A tyrosine on one of the target's helices sits in the middle of this binding site, between a pocket lined partly by strands and a patch of phenylalanines and glutamates. The target is a RimJ/RimL family protein N-acetyltransferase from Actinomycetes, and the binder is a 67-residue minibinder. Every structure and outcome here comes from computation, with nothing measured at the bench.

Target sequence: MIWTVATATGRLVVREQLEPDDEPGLLELFAACDDWFEATTGGPSGPGDVQSLFYALPEGASFEDKRLFTIRDGEKIVGLIDAVLGHPHRTAVAVGLFLVAPSHRGRGVGAAVARVLLDEARESGLDTVTASAHNAWPPGQAFLRTLGFTVGPPAEPSGNRATAAGETPARRATLTLQP

Starting binder: MWRSFRDYEEHYEVIREIIESYKNRNRSELREEVKEEIDEILEEMEEKPGKDLLSFIFKLKKIERRR

In silico complex, binder last:
């Protein structure tokens, strides 16, 4: 599916589904977002991050339910959304990544795209959206709150493993979709 | 980010598990020739170490589109 979204940066295209030829453009997007990767994982992105994007899933999810979207400004990939339908329950969708290139941040692009996709989710009968917001990335928390998400407390250290080396705690965020 | 895998063996194990889970989860709905196609993917993964592992995910995606 394809959506055209009017934004302050011009008309952008949101495209559902990745193709093999999108890998170089995704490498460029991830490299442009090294500020996010440094803040949230403790280091820059690498090819493994992009490769994992095509198939990584939360526990208990099925590959058939994975949905990937690109945000495109002409030929350039300037954003990515990674979602899983029916997780954690049948009428929910879980968002694992919502990334926007620095060139398109702070101008309402993320919110404009998110509202189009949230309207689609509502129209398809979903009632819940979940996402994660990292403590070390306040813009992500603010973004989710602007969309109406409730952002919960950070995950508490359990004594097993509070975080991976360099990775920061995340907050679970939830939005109830109303008909 | 759900999870990022960094080395070949992590990518291999996760991709193989995804392909096997798809076959098992859809077992009663898949025709025998489709099950054979999936088994060929798994066999190729074992026979050709170092091959581009994403190619196997896209082969599964092609099968999924034909269901």
């Amino acid at each position: 599916m394809i959506w055209t979204v009017a934004t302050a940066t011009g008309r952008l295209v949101v495209r559902e589904q990745l193709e093999p030829d999108d890998e170089p453009g995704l490498l460029e997007l991830f490299a442009a977002c090294d500020d996010w990767f440094e803040a949230t994982t403790g280091g820059p992105s690498g090819p493994g991050d992009v490769q994992s994007l095509f198939y990584a899933l939360p526990e208990g999810a099925s590959f058939e339910d994975k949905r990937l979207f690109t945000i495109r400004d002409g030929e350039k990939i300037v954003g990515l959304i990674d979602a899983v339908l029916g997780h954690p329950h049948r009428t929910a969708v879980a968002v694992g990544l919502f990334l926007v290139a620095p060139s398109h941040r702070g101008r309402g692009v993320g919110a404009a795209v998110a509202r189009v996709l949230l309207d689609e989710a509502r129209e398809s009968g979903l009632d819940t959206v979940t996402a994660s917001a990292h403590n070390a990335w306040p813009p992500g928390q603010a973004f989710l709150r602007t969309l109406g998400f409730t952002v919960g407390p950070p995950a508490e250290p359990s004594g097993n493993r509070a975080t991976a080396a360099g990775e920061t705690p995340a907050r679970r965020a939830t939005l109830t979709l109303q008909p | 980010m759900w999870r990022s895998f960094r080395d070949y063996e992590e990518h291999y194990e996760v991709i193989r598990e995804i392909i096997e889970s798809y076959k098992n989860r859809n077992r009663s709905e898949l025709r025998e020739e489709v099950k054979e196609e999936i088994d060929e993917i798994l066999e190729e993964m074992e026979e050709k170490p170092g091959k581009d592992l994403l190619s196997f995910i896209f082969k599964l995606k092609k099968i999924e589109r034909r269901r």

The binder lays its N-terminal loop in the pocket and its first and third helices around the target's Tyr55. Each candidate is built on and compared with the template, the best design so far.

## Candidate 1: position 58

Isoleucine goes in place of the binder's Phe58, which rests on the target's Glu19, Pro20 and Phe54 from the third helix. The substitution is predicted to diminish binding. Isoleucine keeps Pro20 and Phe54 but misses Glu19, and the binder's Arg65 loses its salt bridge to that glutamate. A flat ring probably covers this patch better than a branched chain.

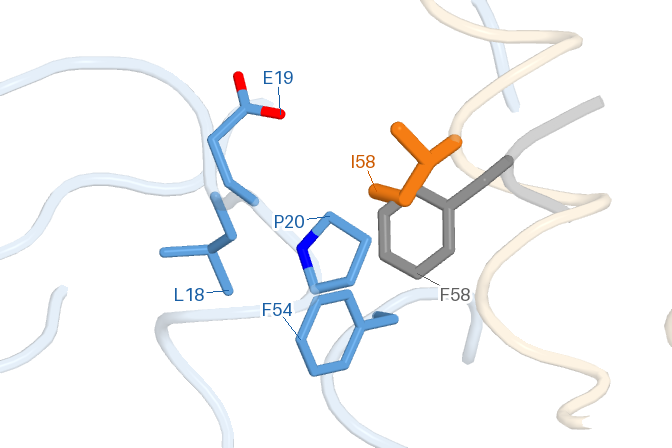
Isoleucine in place of Phe58 near the target's Glu19, Pro20 and Phe54, with the old side chain gray, the new one orange and target residues blue. In every panel, a dashed line is a polar contact in that particular model; some don't hold up in repeat predictions, and the text doesn't count them.

## Candidate 2: position 58

Next comes tyrosine in place of Phe58, facing the same Glu19, Pro20 and Phe54 of the target. The modelled interface deteriorates sharply. No reliable bound arrangement emerges, so contacts cannot be read; perhaps the added hydroxyl finds neither room nor a partner.

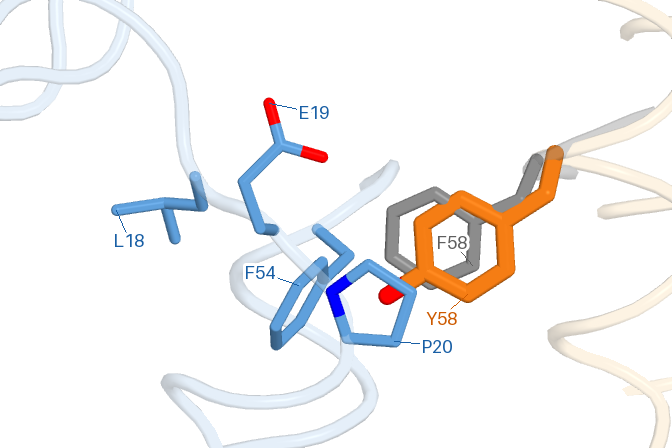
Tyrosine in place of Phe58, with the target's Glu19, Pro20 and Phe54.

## Candidate 3: position 18

Valine goes in place of Ile18, a first-helix residue touching the target's Tyr55 and Phe63. This is expected to help, and it becomes the template. Valine touches only Phe63, while the binder's Arg25 gains a hydrogen bond to the backbone of the target's Gly60. The shorter chain may let the helix settle more comfortably.

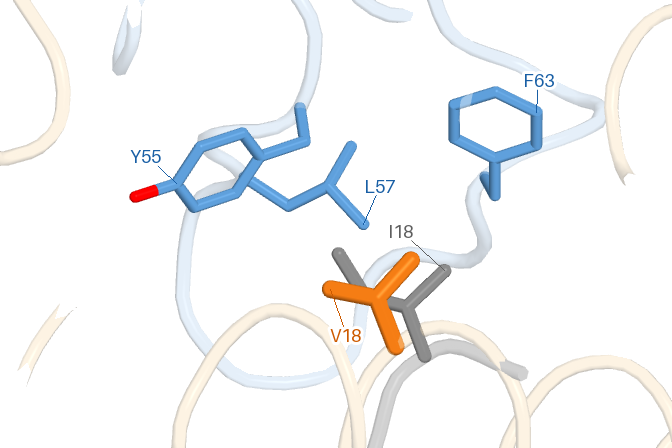
Valine in place of Ile18, with the target's Tyr55, Leu57 and Phe63.

## Candidate 4: position 57

This candidate has valine in place of Ile57, which meets the target's Tyr55 and Phe63 from the third helix. The modelled interface improves, and the valine is carried forward. Both rings remain in contact, so the contacts offer no clear explanation.

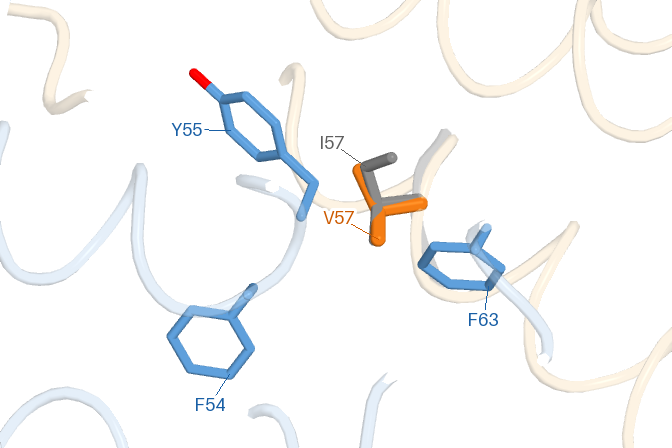
Valine in place of Ile57, with the target's Phe54, Tyr55 and Phe63.

## Candidate 5: position 3

Lysine goes in place of Arg3, a loop residue that only grazes the target's Ser52, Ala56 and the stretch from Gly159 to Arg161. Predicted binding is essentially unchanged, and arginine stays. Lysine brushes just Ser52 and Ala56; with the charge conserved and contact so light, little seems to be at stake.

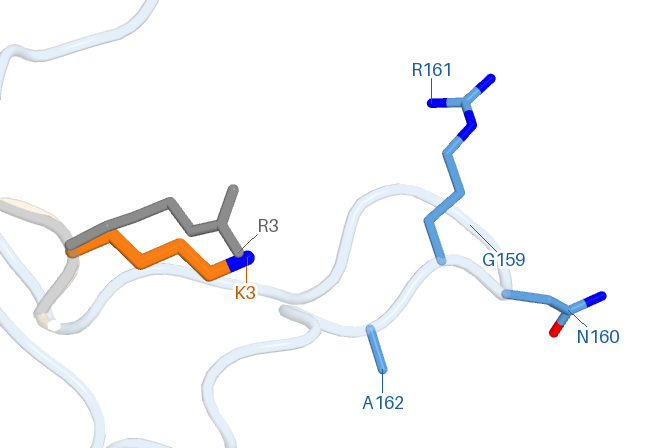
Lysine in place of Arg3, with the target's Gly159 to Ala162.

## Candidate 6: position 4

Phenylalanine goes in place of Ser4, which hydrogen-bonds to the target's Asp49 and lies against Arg161. The substitution is expected to hurt badly. The ring finds no lasting contact, the binder shifts, and its Met1 leaves Asp49. A bulky group with no hydroxyl appears ill suited to this polar spot.

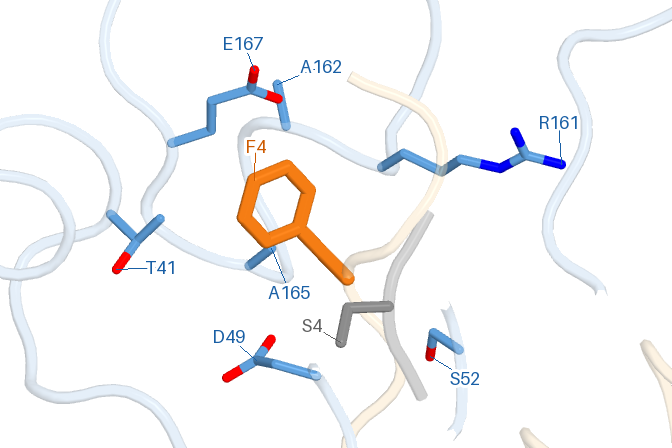
Phenylalanine in place of Ser4, with target residues including Asp49, Ser52 and Arg161.

## Candidate 7: positions 3 and 61

Two substitutions come together: tyrosine in place of the lightly engaged Arg3, and glutamate in place of Lys61, which lies on the target's Phe63. The pair is predicted to diminish binding greatly, and no dependable complex forms in the model. Losing positive charges beside an acidic surface could be responsible, but neither substitution can be singled out.

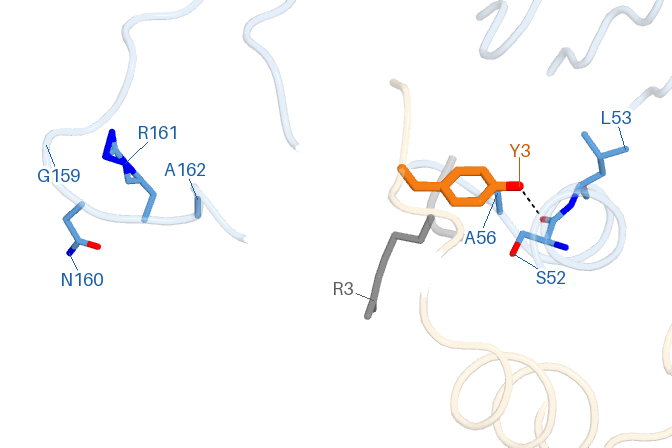
Tyrosine in place of Arg3, with target residues including Ser52, Ala56 and Arg161.

## Candidate 8: position 14

Alanine goes in place of Val14, a first-helix residue set against the target's Tyr55. The change is predicted to boost binding and joins the template. Alanine still reaches the ring, so a methyl group seems sufficient, and it also favors a helix more than valine does.

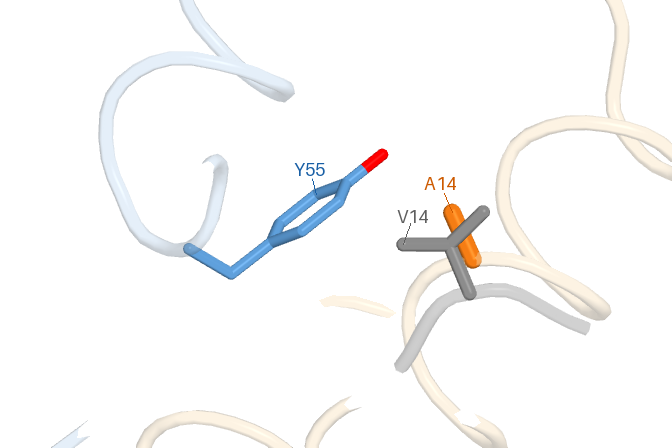
Alanine in place of Val14, with the target's Tyr55.

## Candidate 9: positions 5 and 11

Here tyrosine goes in place of Phe5 and glutamine in place of His11. Phe5 leans on the target's Tyr55 and hydrogen-bonds through the backbone with Ser52; His11 touches Gly48 and hydrogen-bonds to Gln51 and Tyr55. Together the substitutions are expected to help, and both are kept. The binder's Tyr5 preserves the old contacts, while its Gln11 both bonds to and rests on Gln51. Flexible amides can pair well, though the gain cannot be assigned to either position.

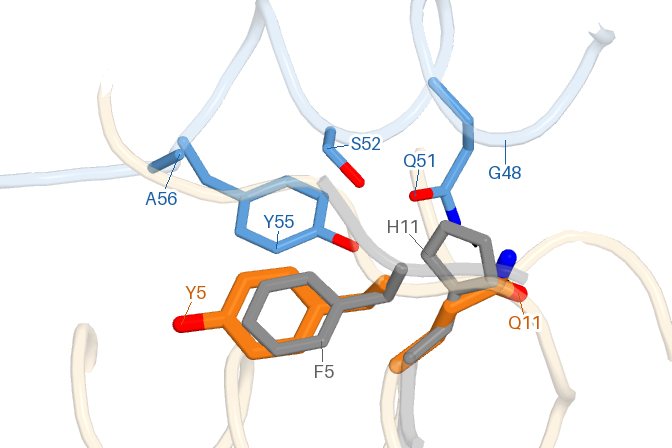
Tyrosine in place of Phe5 and glutamine in place of His11, with the target's Gln51, Ser52 and Tyr55.

## Candidate 10: position 57

Isoleucine returns in place of Val57, against the target's Tyr55 and Phe63. The modelled interface holds level, so valine remains. The contacts are the same, and valine's earlier advantage may depend on the surrounding residues, some of which have since changed.

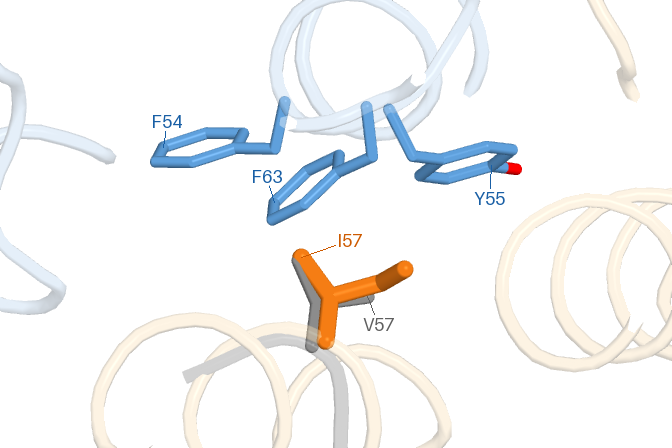
Isoleucine in place of Val57, with the target's Phe54, Tyr55 and Phe63.

## Candidate 11: position 2

Leucine goes in place of Trp2, which sits among the target's Ala56, Leu57, Pro58, Val84, Ala94, Val95 and Gly96 and hydrogen-bonds to Asp82. The modelled interface deteriorates severely. Leucine touches Leu53 and Leu97 instead, and the binder's Met1 loses its side-chain packing. Leucine is probably too small for the pocket, and it has no donor for Asp82.

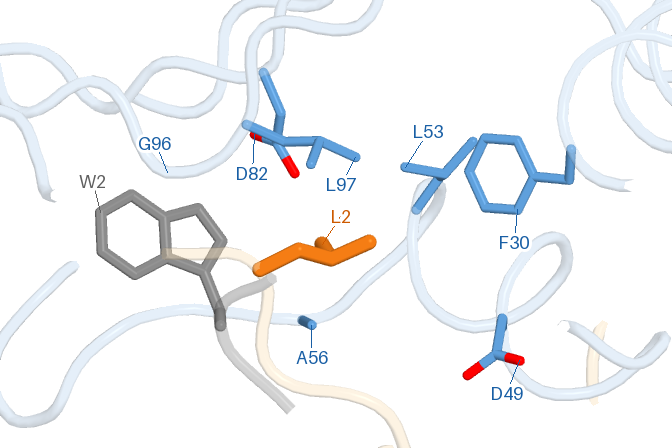
Leucine in place of Trp2, with target residues including Leu53, Asp82 and Leu97.

## Candidate 12: position 3

Lysine in place of Arg3 is tried on the newer template, where the arginine skims the target's Ser52 and Ala56. It is expected neither to help nor to hurt, and is not adopted. Lysine skims the same residues, suggesting again that either basic side chain serves.

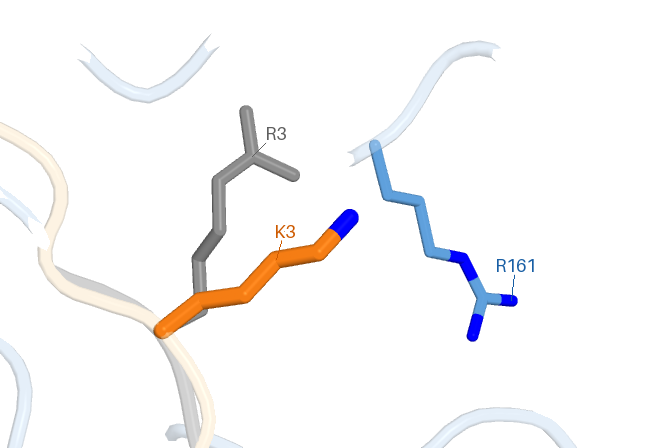
Lysine in place of Arg3, with the target's Arg161.

## Candidate 13: position 4

Glycine goes in place of Ser4, the hydrogen-bond partner of the target's Asp49. This is predicted to diminish binding. Glycine hardly reaches Asp49 or Ser52, and the binder's Met1 slips off Phe30 and Leu97. Since both a larger and a smaller residue fare worse, serine's hydroxyl probably helps hold the loop.

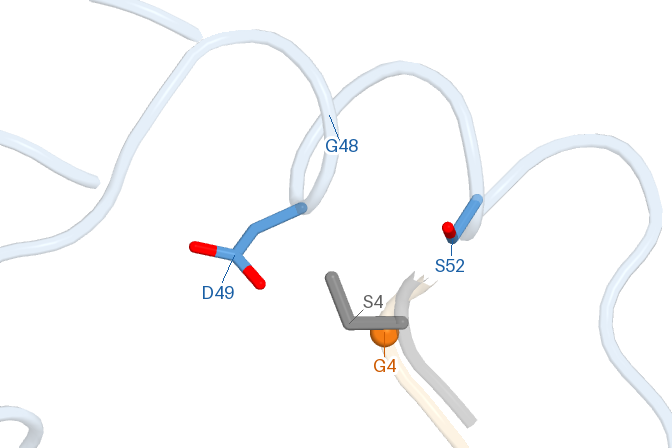
Glycine in place of Ser4, with the target's Gly48, Asp49 and Ser52.

## Candidate 14: position 2

Tyrosine goes in place of Trp2, which fills the target's pocket and bonds to Asp82. The substitution is expected to hurt. Tyrosine lies on Leu53 and Leu97 and bonds to the backbone of Asp49, while the binder's Met1 loses its backbone bond to Gly96. A polar aromatic ring may compensate in part, but like leucine it misses tryptophan's seat.

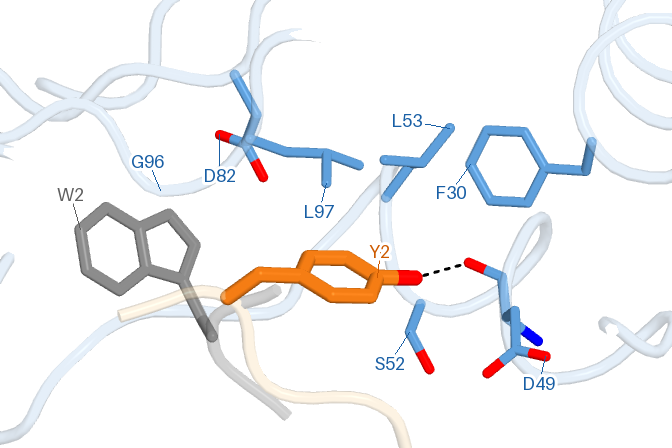
Tyrosine in place of Trp2, with target residues including Asp49, Leu53, Asp82 and Leu97.

## Candidate 15: positions 15 and 54

This candidate pairs leucine in place of Ile15, which touches the target's Tyr55, with asparagine in place of Leu54, which touches Gln51, Phe54 and Tyr55. The modelled interface deteriorates. The binder's Leu15 keeps its contact, but its Asn54 gives up Tyr55 and bonds to Gln51, while its Gln11 loses its own bond there. Thinner nonpolar cover on Tyr55 is a plausible cause, though neither substitution is tested alone.

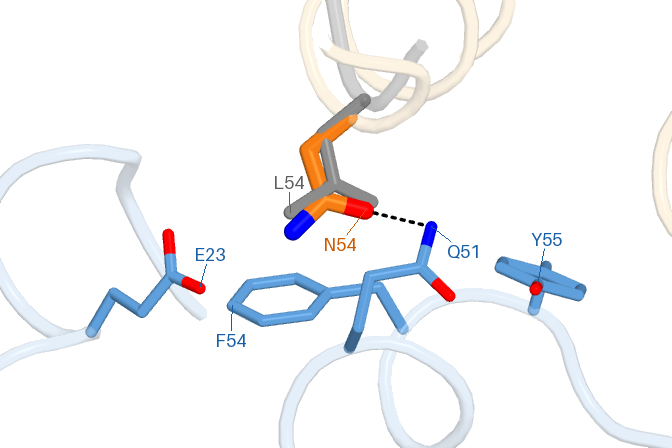
Asparagine in place of Leu54, with the target's Gln51, Phe54 and Tyr55.

## Candidate 16: positions 22 and 25

Tryptophan goes in place of Tyr22, which rests on the target's Glu64, and leucine in place of Arg25, which rests on Ser62. In combination they are predicted to diminish binding. Leucine keeps Ser62, but tryptophan makes only glancing contact, and the binder's Asn26 loses its hydrogen bond to the target's Glu64. This acidic edge may prefer polar neighbors; the separate effects are unknown.

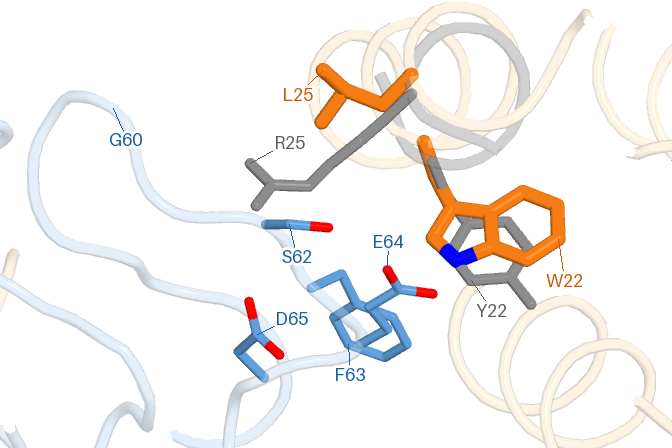
Tryptophan in place of Tyr22 and leucine in place of Arg25, with the target's Ser62, Phe63 and Glu64.

## Candidate 17: position 1

Phenylalanine goes in place of Met1, which contacts the target's Phe30, Asp49 and Leu97 and bonds backbone to backbone with Gly96. The change is expected to hurt. The ring keeps all of these and adds Phe37, so its contacts do not account for the loss. Methionine's flexibility may simply fit better.

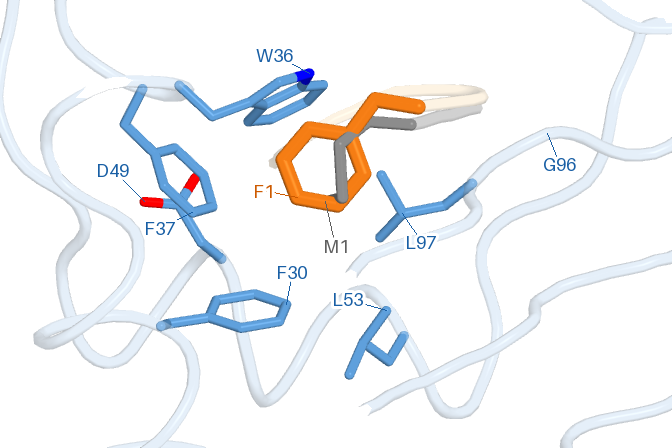
Phenylalanine in place of Met1, with target residues including Phe30, Phe37 and Leu97.

## Candidate 18: position 18

Methionine goes in place of Val18, beside the target's Phe63. The modelled interface deteriorates. Methionine still touches Phe63, but farther off the binder's Met1 loses Phe30 and its Gln11 no longer packs against Gln51. As valine also beats isoleucine here, the space probably suits a short side chain.

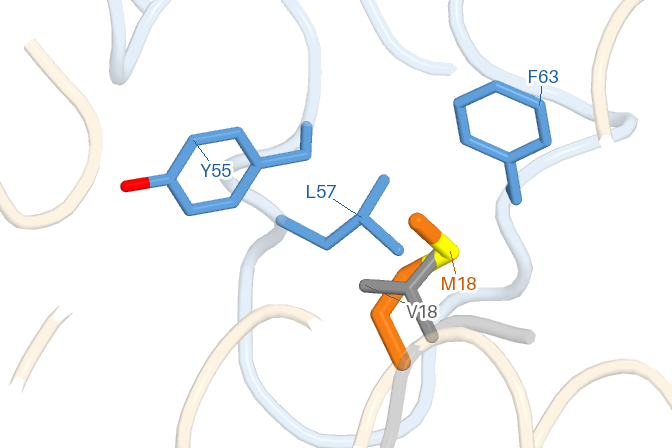
Methionine in place of Val18, with the target's Tyr55, Leu57 and Phe63.

## The resulting design

Candidate 9 is the best overall, carrying Tyr5, Gln11, Ala14, Val18 and Val57. It is predicted to bind far better than the starting binder, and its interface is modelled with confidence.

Final binder: MWRSYRDYEEQYEAIREVIESYKNRNRSELREEVKEEIDEILEEMEEKPGKDLLSFVFKLKKIERRR

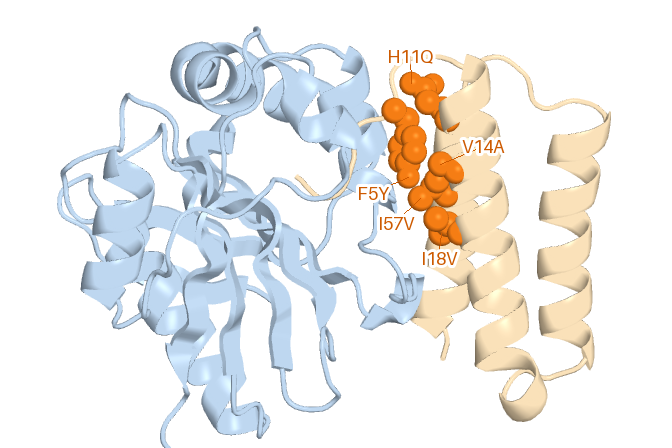
The whole final complex, with the target pale blue, the binder pale orange and side chains that differ from the start as orange spheres.

## What this target wants

In the binder's N-terminal loop, the predictions favor tryptophan at position 2 to fill the pocket and bond to the target's Asp82, methionine at 1, and serine at 4 to engage the target's Asp49. Position 3 takes arginine or lysine equally.

Around the target's Tyr55 and Phe63, they favor compact nonpolar side chains: alanine at binder position 14, valine at 18, and valine or isoleucine at 57. Tyrosine at 5 and glutamine at 11 are supported as a pair, and position 58 prefers phenylalanine against the target's Pro20 and Phe54.

The modelled results argue against leucine or tyrosine at 2, phenylalanine at 1 or 4, glycine at 4, a longer chain at 18, and isoleucine or especially tyrosine at 58. Keeping the binder's Ile15, Tyr22, Arg25, Leu54 and Lys61 is prudent, although the evidence for them comes only from paired substitutions.